# Editing a nanobody against a RidA family protein

The target was a RidA family protein from Pseudomonadota: MSDANSWPFSLVRRAGGLVFLSGEVPVADDGSIPEGITAQTDLVFKLISETLAGEGLSLDDVVSCMVHLADKADFADYNAAYRKHFKDPLPVRTTVQAQMIADVKLEVTVVAAARA

The starting nanobody, numbered sequentially along its chain: QLQLVESGGGLVQAGGSLRLSCTASGSTYWMGWFRQGPGKEREFVASIDLLQGRIYYADSVKGRFTISRDNAKNTLYLQMNSLKSEDTAVYYCAARDLSSTGGEYGHWGKGTRVTVSS

The predicted pose of the binder on its target:
């Protein structure tokens, strides 16, 4: 039995045929943060994929990505890593520059469509 | 600088239980437990990610150990049940706060010894 801790937010919320995920950062289970934007992008989508799998979904079900990127200079490498995770039809996407609370290069918030 | 103080270690019989505590001197966004057994490298045990609200366990402790946190006291707990001789180790608390960078944990406690006897 895992210990339930009280947070003022949900990891996942279902509403209106959509599945909303909290923002994800590339912090591994042991607290480590991989070096560089490519590895961090890949870890973020691995973690998102694990959360979606708990809902019976996959990255193929993602319809929207909000991306906070710490350094504009990382955009090209971030974008190259990002494209590996999605197929047509692609999610809509917003990418903006922002400093995250954790010392990470990006944070990604997704919305997925629930399967019928 | 963030300080971490562990307590609760001791000698316990196999099959028994112990609860470890780690009090942090300030706010953290990630806390975890590591351990180092005799002649072994330090290994991950369990963690709590306060930004995502996620809890992780090493496979070797799943179902036996429970990590939790008291936010008001800045205290991390590890409830260790069904202890085995293989759980004998020095247990270390680790944390990330706003001063932590990249791939480093910024802060470690001195450790608390757990000995499981048969």

All structures and binding effects described here were computed, and none were measured.

## The binder loops facing target Trp7, Gly31 and Ala102

Step 1 was G53Y, in the binder's second hypervariable loop, CDR2, where Gly53 lightly brushed target Trp7 and Phe9. The variant was predicted to bind far worse than the starting design, which remained the reference, meaning the best design so far. No reliable bound arrangement emerged. Glycine may have been needed for its small size or its backbone freedom.

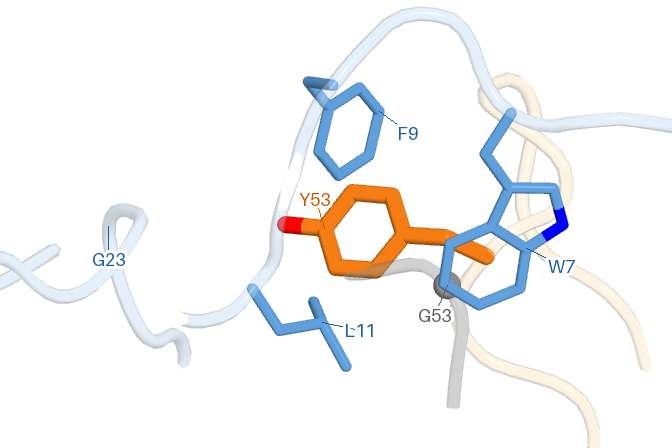
G53Y with target Trp7, Phe9, Leu11 and Gly23, showing the old side chain in gray, the new in orange and target residues in blue. Throughout, dashed lines are the polar contacts of just the one model drawn; the description keeps to bonds found in a majority of the models.

Step 2, L51F, replaced a CDR2 leucine that rested against target Ile101 and Ala102. The modelled interface was worse than that of the reference. Phenylalanine kept both partners, and binder Leu98 also reached Ile101, so the contacts did not explain the loss.

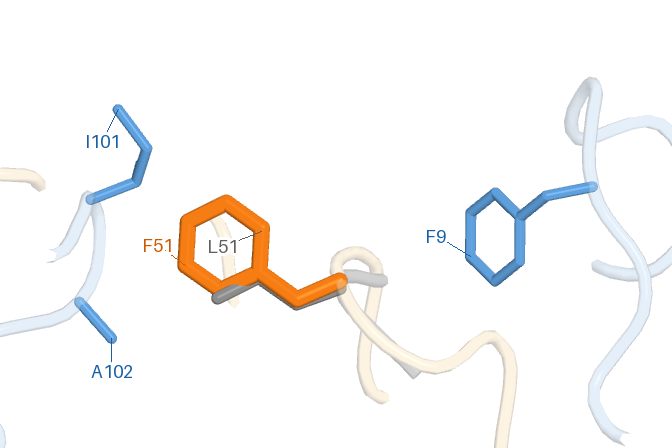
L51F beside target Phe9, Ile101 and Ala102.

Step 3 was R96G, in CDR3. Binder Arg96 hydrogen-bonded to the backbone of target Gly31 and lay against Ile33. The expected effect on affinity was strongly detrimental. The variant could not be placed on the target with confidence, plausibly because glycine had no side chain to supply either contact.

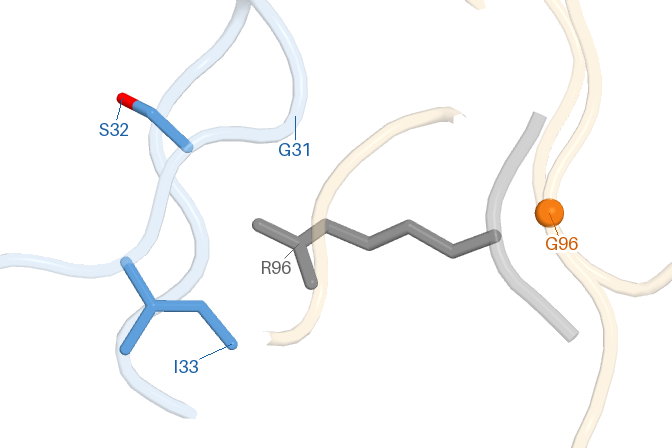
R96G with target Gly31, Ser32 and Ile33.

Step 4, Y29R, changed a CDR1 tyrosine that leaned on target Ala102. The model suggested that this greatly hindered recognition. It gave no dependable complex to inspect, but a long, charged side chain may have been a poor match for this nonpolar spot.

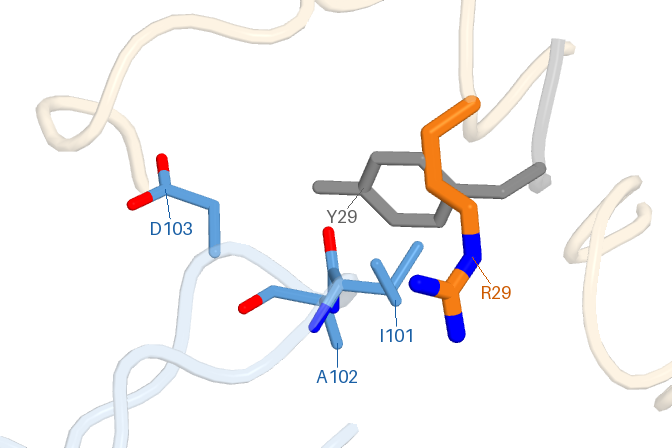
Y29R near target Ile101, Ala102 and Asp103.

Step 5 was D49E, in CDR2, where Asp49 only grazed target Trp7 and Val27. Predicted binding was far worse, and the binder's placement became uncertain. Since the charge was unchanged, glutamate's extra methylene may have been hard to accommodate, though the sparse original contacts did not show why.

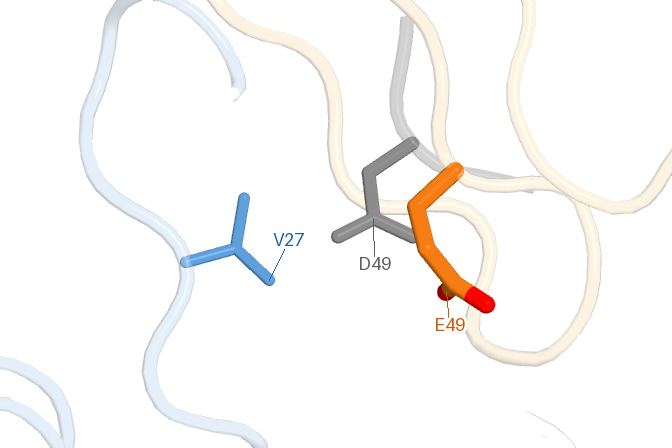
D49E next to target Val27.

Step 6, G102W, altered a CDR3 glycine whose backbone hydrogen-bonded to target Asp103. The computed interface was far poorer than the reference's, with no trustworthy bound position. The bulky indole may have crowded the target or distorted the loop.

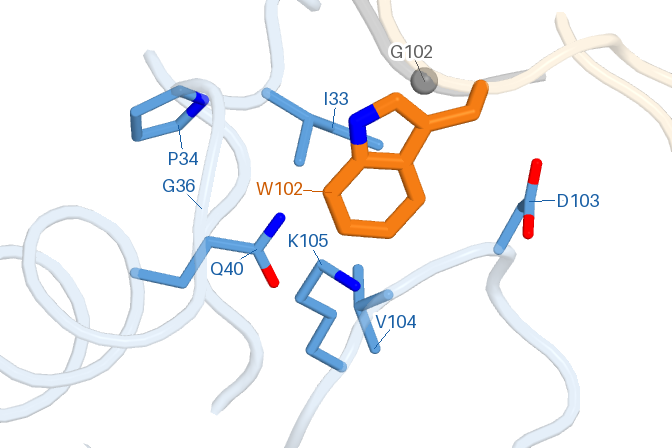
G102W among target residues including Ile33, Pro34, Asp103 and Lys105.

## CDR1 and CDR2 around target Glu24 and Asp30

Step 7 was G53D, at the binder glycine that skimmed target Trp7 and Phe9. The predicted effect on affinity was detrimental, though less so than with tyrosine. Again no convincing complex formed. Two very different replacements had both lost ground, suggesting a need for glycine itself.

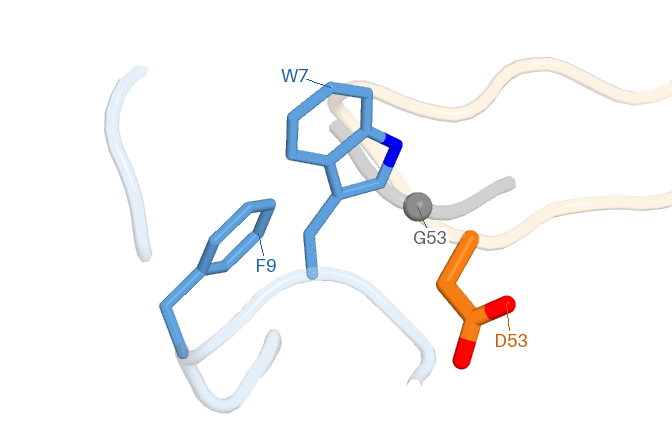
G53D beside target Trp7 and Phe9.

Step 8, L51Y, revisited the binder leucine lying against target Ile101 and Ala102. In the model, this hindered recognition. Tyrosine left Ala102, touched target Val25, Ile101 and Glu107, and hydrogen-bonded to Glu107, while binder Asn71 met target Trp7. Both aromatic replacements had added contacts yet fared worse, so the site probably suited leucine's smaller aliphatic shape.

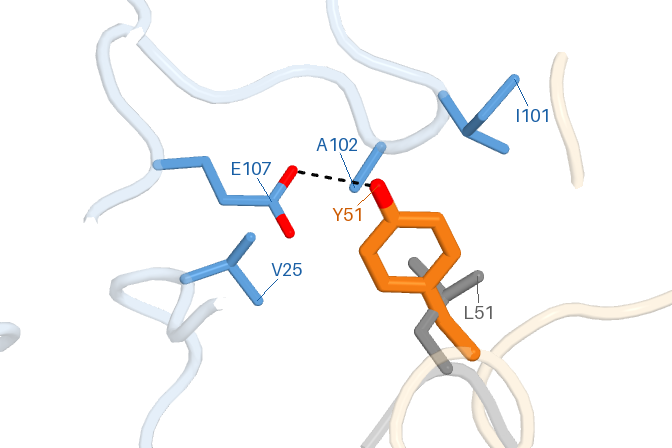
L51Y with target Val25, Ile101, Ala102 and Glu107.

Step 9 was W30V, in CDR1, where Trp30 covered target Asp30 and Gly31. The variant was expected to bind worse. Valine reached only Gly31, although binder Leu98 gained contact with target Ile101 and binder Gly103 formed a backbone hydrogen bond with target Ile33. These gains apparently could not replace a broad ring lying across the target loop.

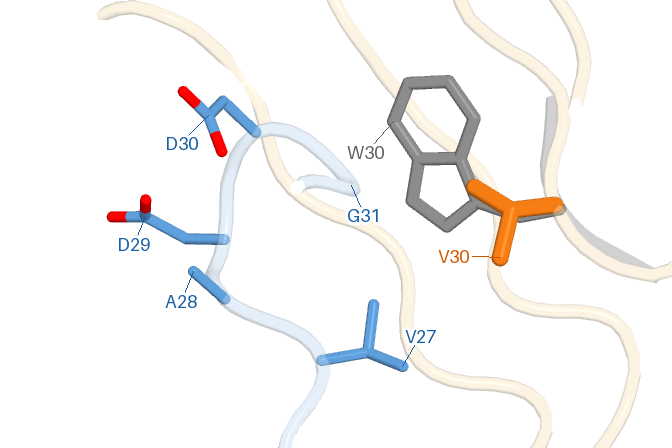
W30V along the target stretch from Val27 to Gly31.

Step 10, R54K, changed a CDR2 arginine that formed a salt bridge with target Glu24, touched Leu11 and hydrogen-bonded to Thr51. The modelled interface was better than that of the reference, and this variant became the new reference. Lysine kept only the salt bridge. The charge pair was probably the interaction that mattered, and lysine's compact tip may have made it more comfortably.

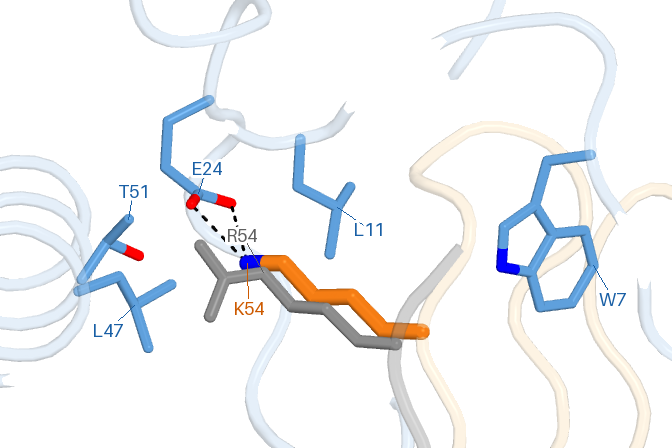
R54K with target Trp7, Leu11, Glu24, Leu47 and Thr51.

## CDR3 along target Asp30 to Glu35 and Asp103

Step 11 was Y105N, made with Lys54 in place. Binder Tyr105 hydrogen-bonded to the backbone of target Asp30 and lay along Asp30, Gly31 and Ser32. Little effect on affinity was predicted, and the edit was not kept. Asparagine preserved the hydrogen bond alone, implying that the ring's packing added little overall.

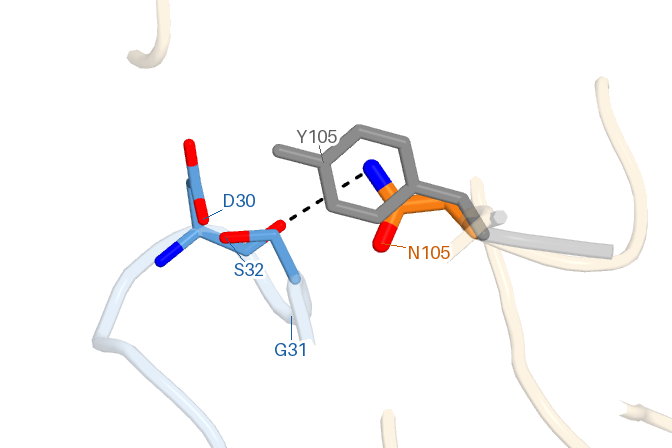
Y105N beside target Asp30, Gly31 and Ser32.

Step 12, Y105H, replaced the same tyrosine on target Asp30 to Ser32. The model suggested essentially unchanged recognition, so the reference stood. Histidine only brushed Ser32. Binder Gln52 lost contact with target Val25, and binder Gly102 lost its bond to target Asp103. Meanwhile binder Lys54 reached target Leu11, and binder Asp49 came near the like-charged target Glu24. Even the tyrosine's hydrogen bond appeared dispensable.

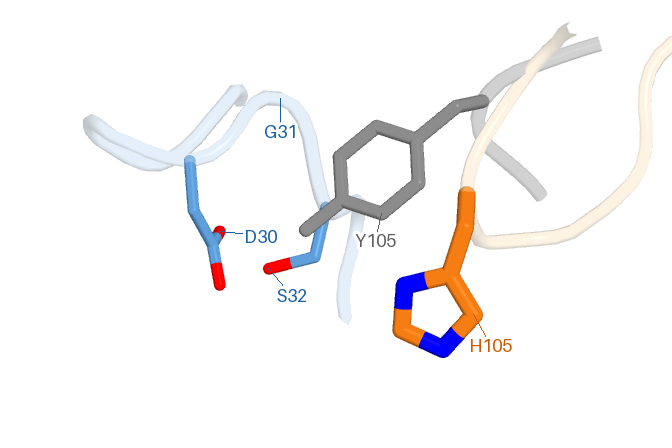
Y105H with target Asp30, Gly31 and Ser32.

Step 13 was G103E, at a binder glycine in faint contact with target Ile33. The variant was predicted to bind about equally and was not carried forward. The glutamate sat near target Glu35, another negative charge, but water may have screened the repulsion.

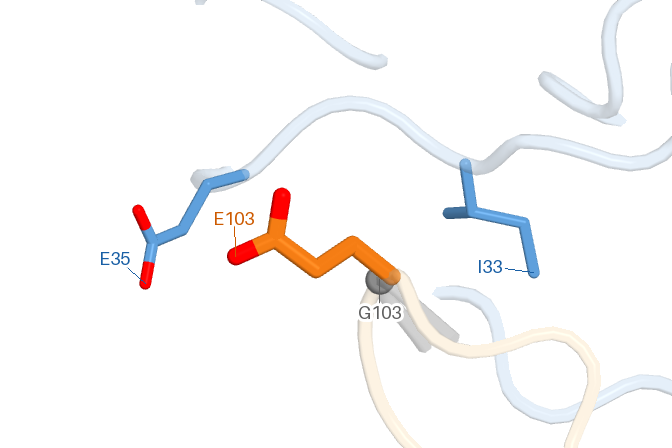
G103E near target Ile33 and Glu35.

Step 14, G102K, returned to the binder glycine whose backbone bonded to target Asp103. The computed interface was worse than the reference's. Lysine kept that bond and also pressed against Asp103, and binder Tyr105 gained a hydrogen bond to the backbone of target Gly31. However, the new charge lay close to target Lys105. Repulsion may have contributed, although the loss with uncharged tryptophan pointed to bulk or reduced flexibility as a shared cause.

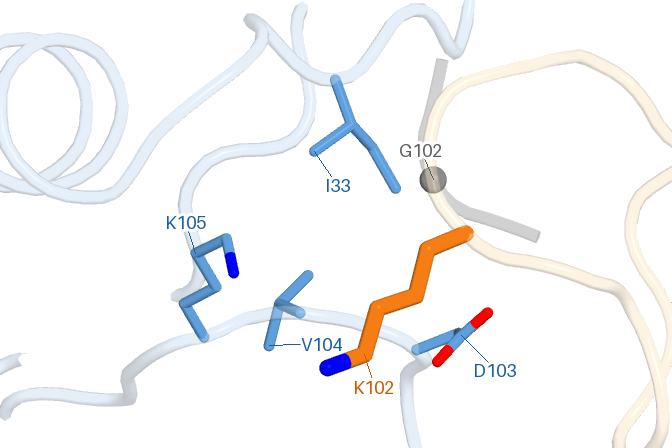
G102K with target Ile33, Asp103, Val104 and Lys105.

Step 15 was Y105P, again at the binder tyrosine that bonded to target Asp30 and spanned Asp30 to Ser32. The expected effect on affinity was beneficial, and the reference now carried both R54K and Y105P. Proline touched only Gly31. Binder Gly103 gained a backbone-to-backbone hydrogen bond with target Ile33, binder Lys54 met target Leu11, and binder Gly102 released target Asp103. Because asparagine and histidine had been neutral, the gain more likely came from proline shaping the loop than from removing tyrosine.

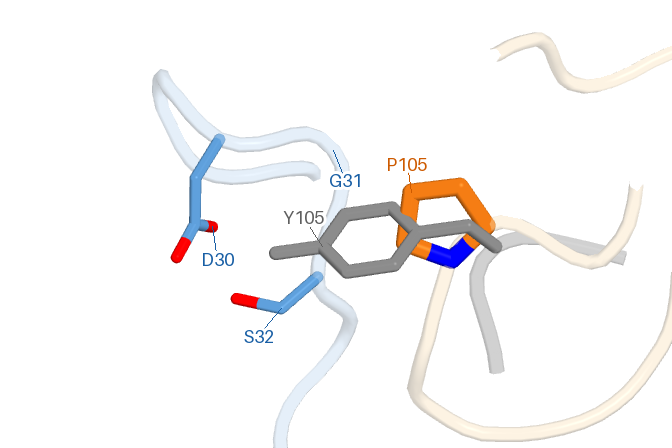
Y105P next to target Asp30, Gly31 and Ser32.

## Side chains against target Trp7, Ile33 and Ala102

Step 16, I48V, shortened a CDR2 isoleucine that sat against target Trp7. Modelled recognition was about the same, and the reference kept isoleucine. Valine still touched Trp7, so either branched, nonpolar side chain seemed sufficient.

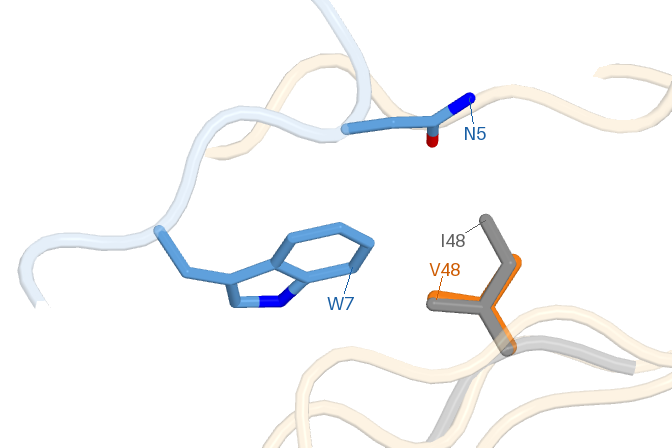
I48V with target Asn5 and Trp7.

Step 17 was R96Q, at the binder arginine that bonded to the backbone of target Gly31 and rested on Ile33. The variant was predicted to bind far worse. Glutamine retained the hydrogen bond but lost Ile33, while binder Leu98 picked up target Ile101. Together with R96G, this suggested that the hydrogen bond was not enough without arginine's reach, packing or charge.

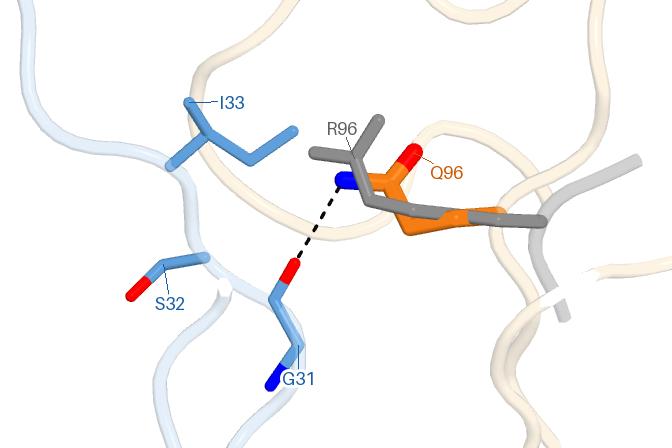
R96Q beside target Gly31, Ser32 and Ile33.

Step 18, Y29N, replaced the binder tyrosine on target Ala102. The modelled interface roughly equalled that of the reference, which was retained. Asparagine made no lasting target contact, and binder Leu50 drew away from target Trp7. The ring thus seemed optional, and the loss with Y29R probably came from introducing arginine.

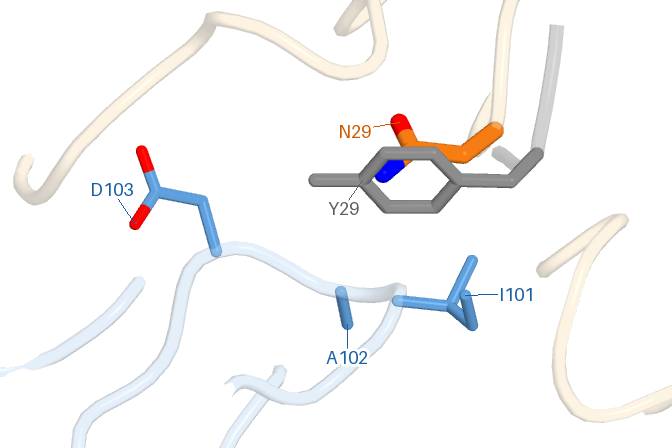
Y29N near target Ile101, Ala102 and Asp103.

## The whole interface

The best design carried R54K and Y105P: QLQLVESGGGLVQAGGSLRLSCTASGSTYWMGWFRQGPGKEREFVASIDLLQGKIYYADSVKGRFTISRDNAKNTLYLQMNSLKSEDTAVYYCAARDLSSTGGEPGHWGKGTRVTVSS

It was predicted to bind far better than the starting nanobody, with moderate confidence in the modelled interface.

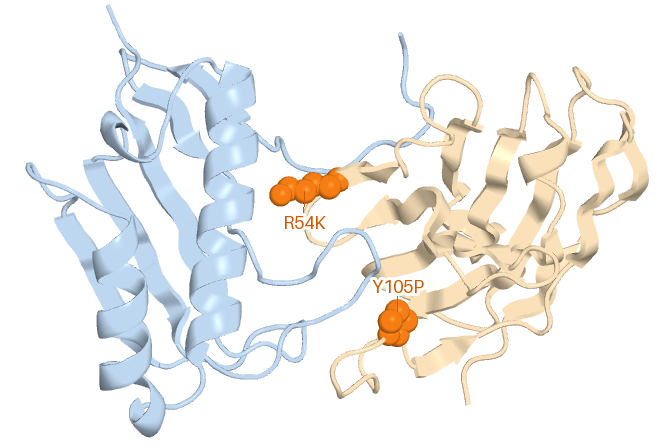
The whole final complex, with the target in pale blue, the binder in pale orange and the side chains changed by R54K and Y105P as orange spheres.

The predictions favored a binder that held the target loop from Asp29 to Ile33. On the binder, this called for arginine at 96, a broad tryptophan ring at 30 and proline at 105, with Phe34, Phe44, Ser47, Tyr56 and the Gly103 backbone also contacting that loop. In CDR2, they favored lysine at 54 opposite target Glu24, leucine at 51 against target Ile101 and Ala102, and either isoleucine or valine at 48 against target Trp7.

They also favored keeping binder Gly53, Gly102 and Asp49, whose modest contacts understated their sensitivity. The changes to avoid were enlarging those residues, shortening Arg96 or Trp30, and placing an aromatic ring at 51 or arginine at 29. Extra contacts alone were a poor guide, since both retained edits left a smaller side chain touching less of the target.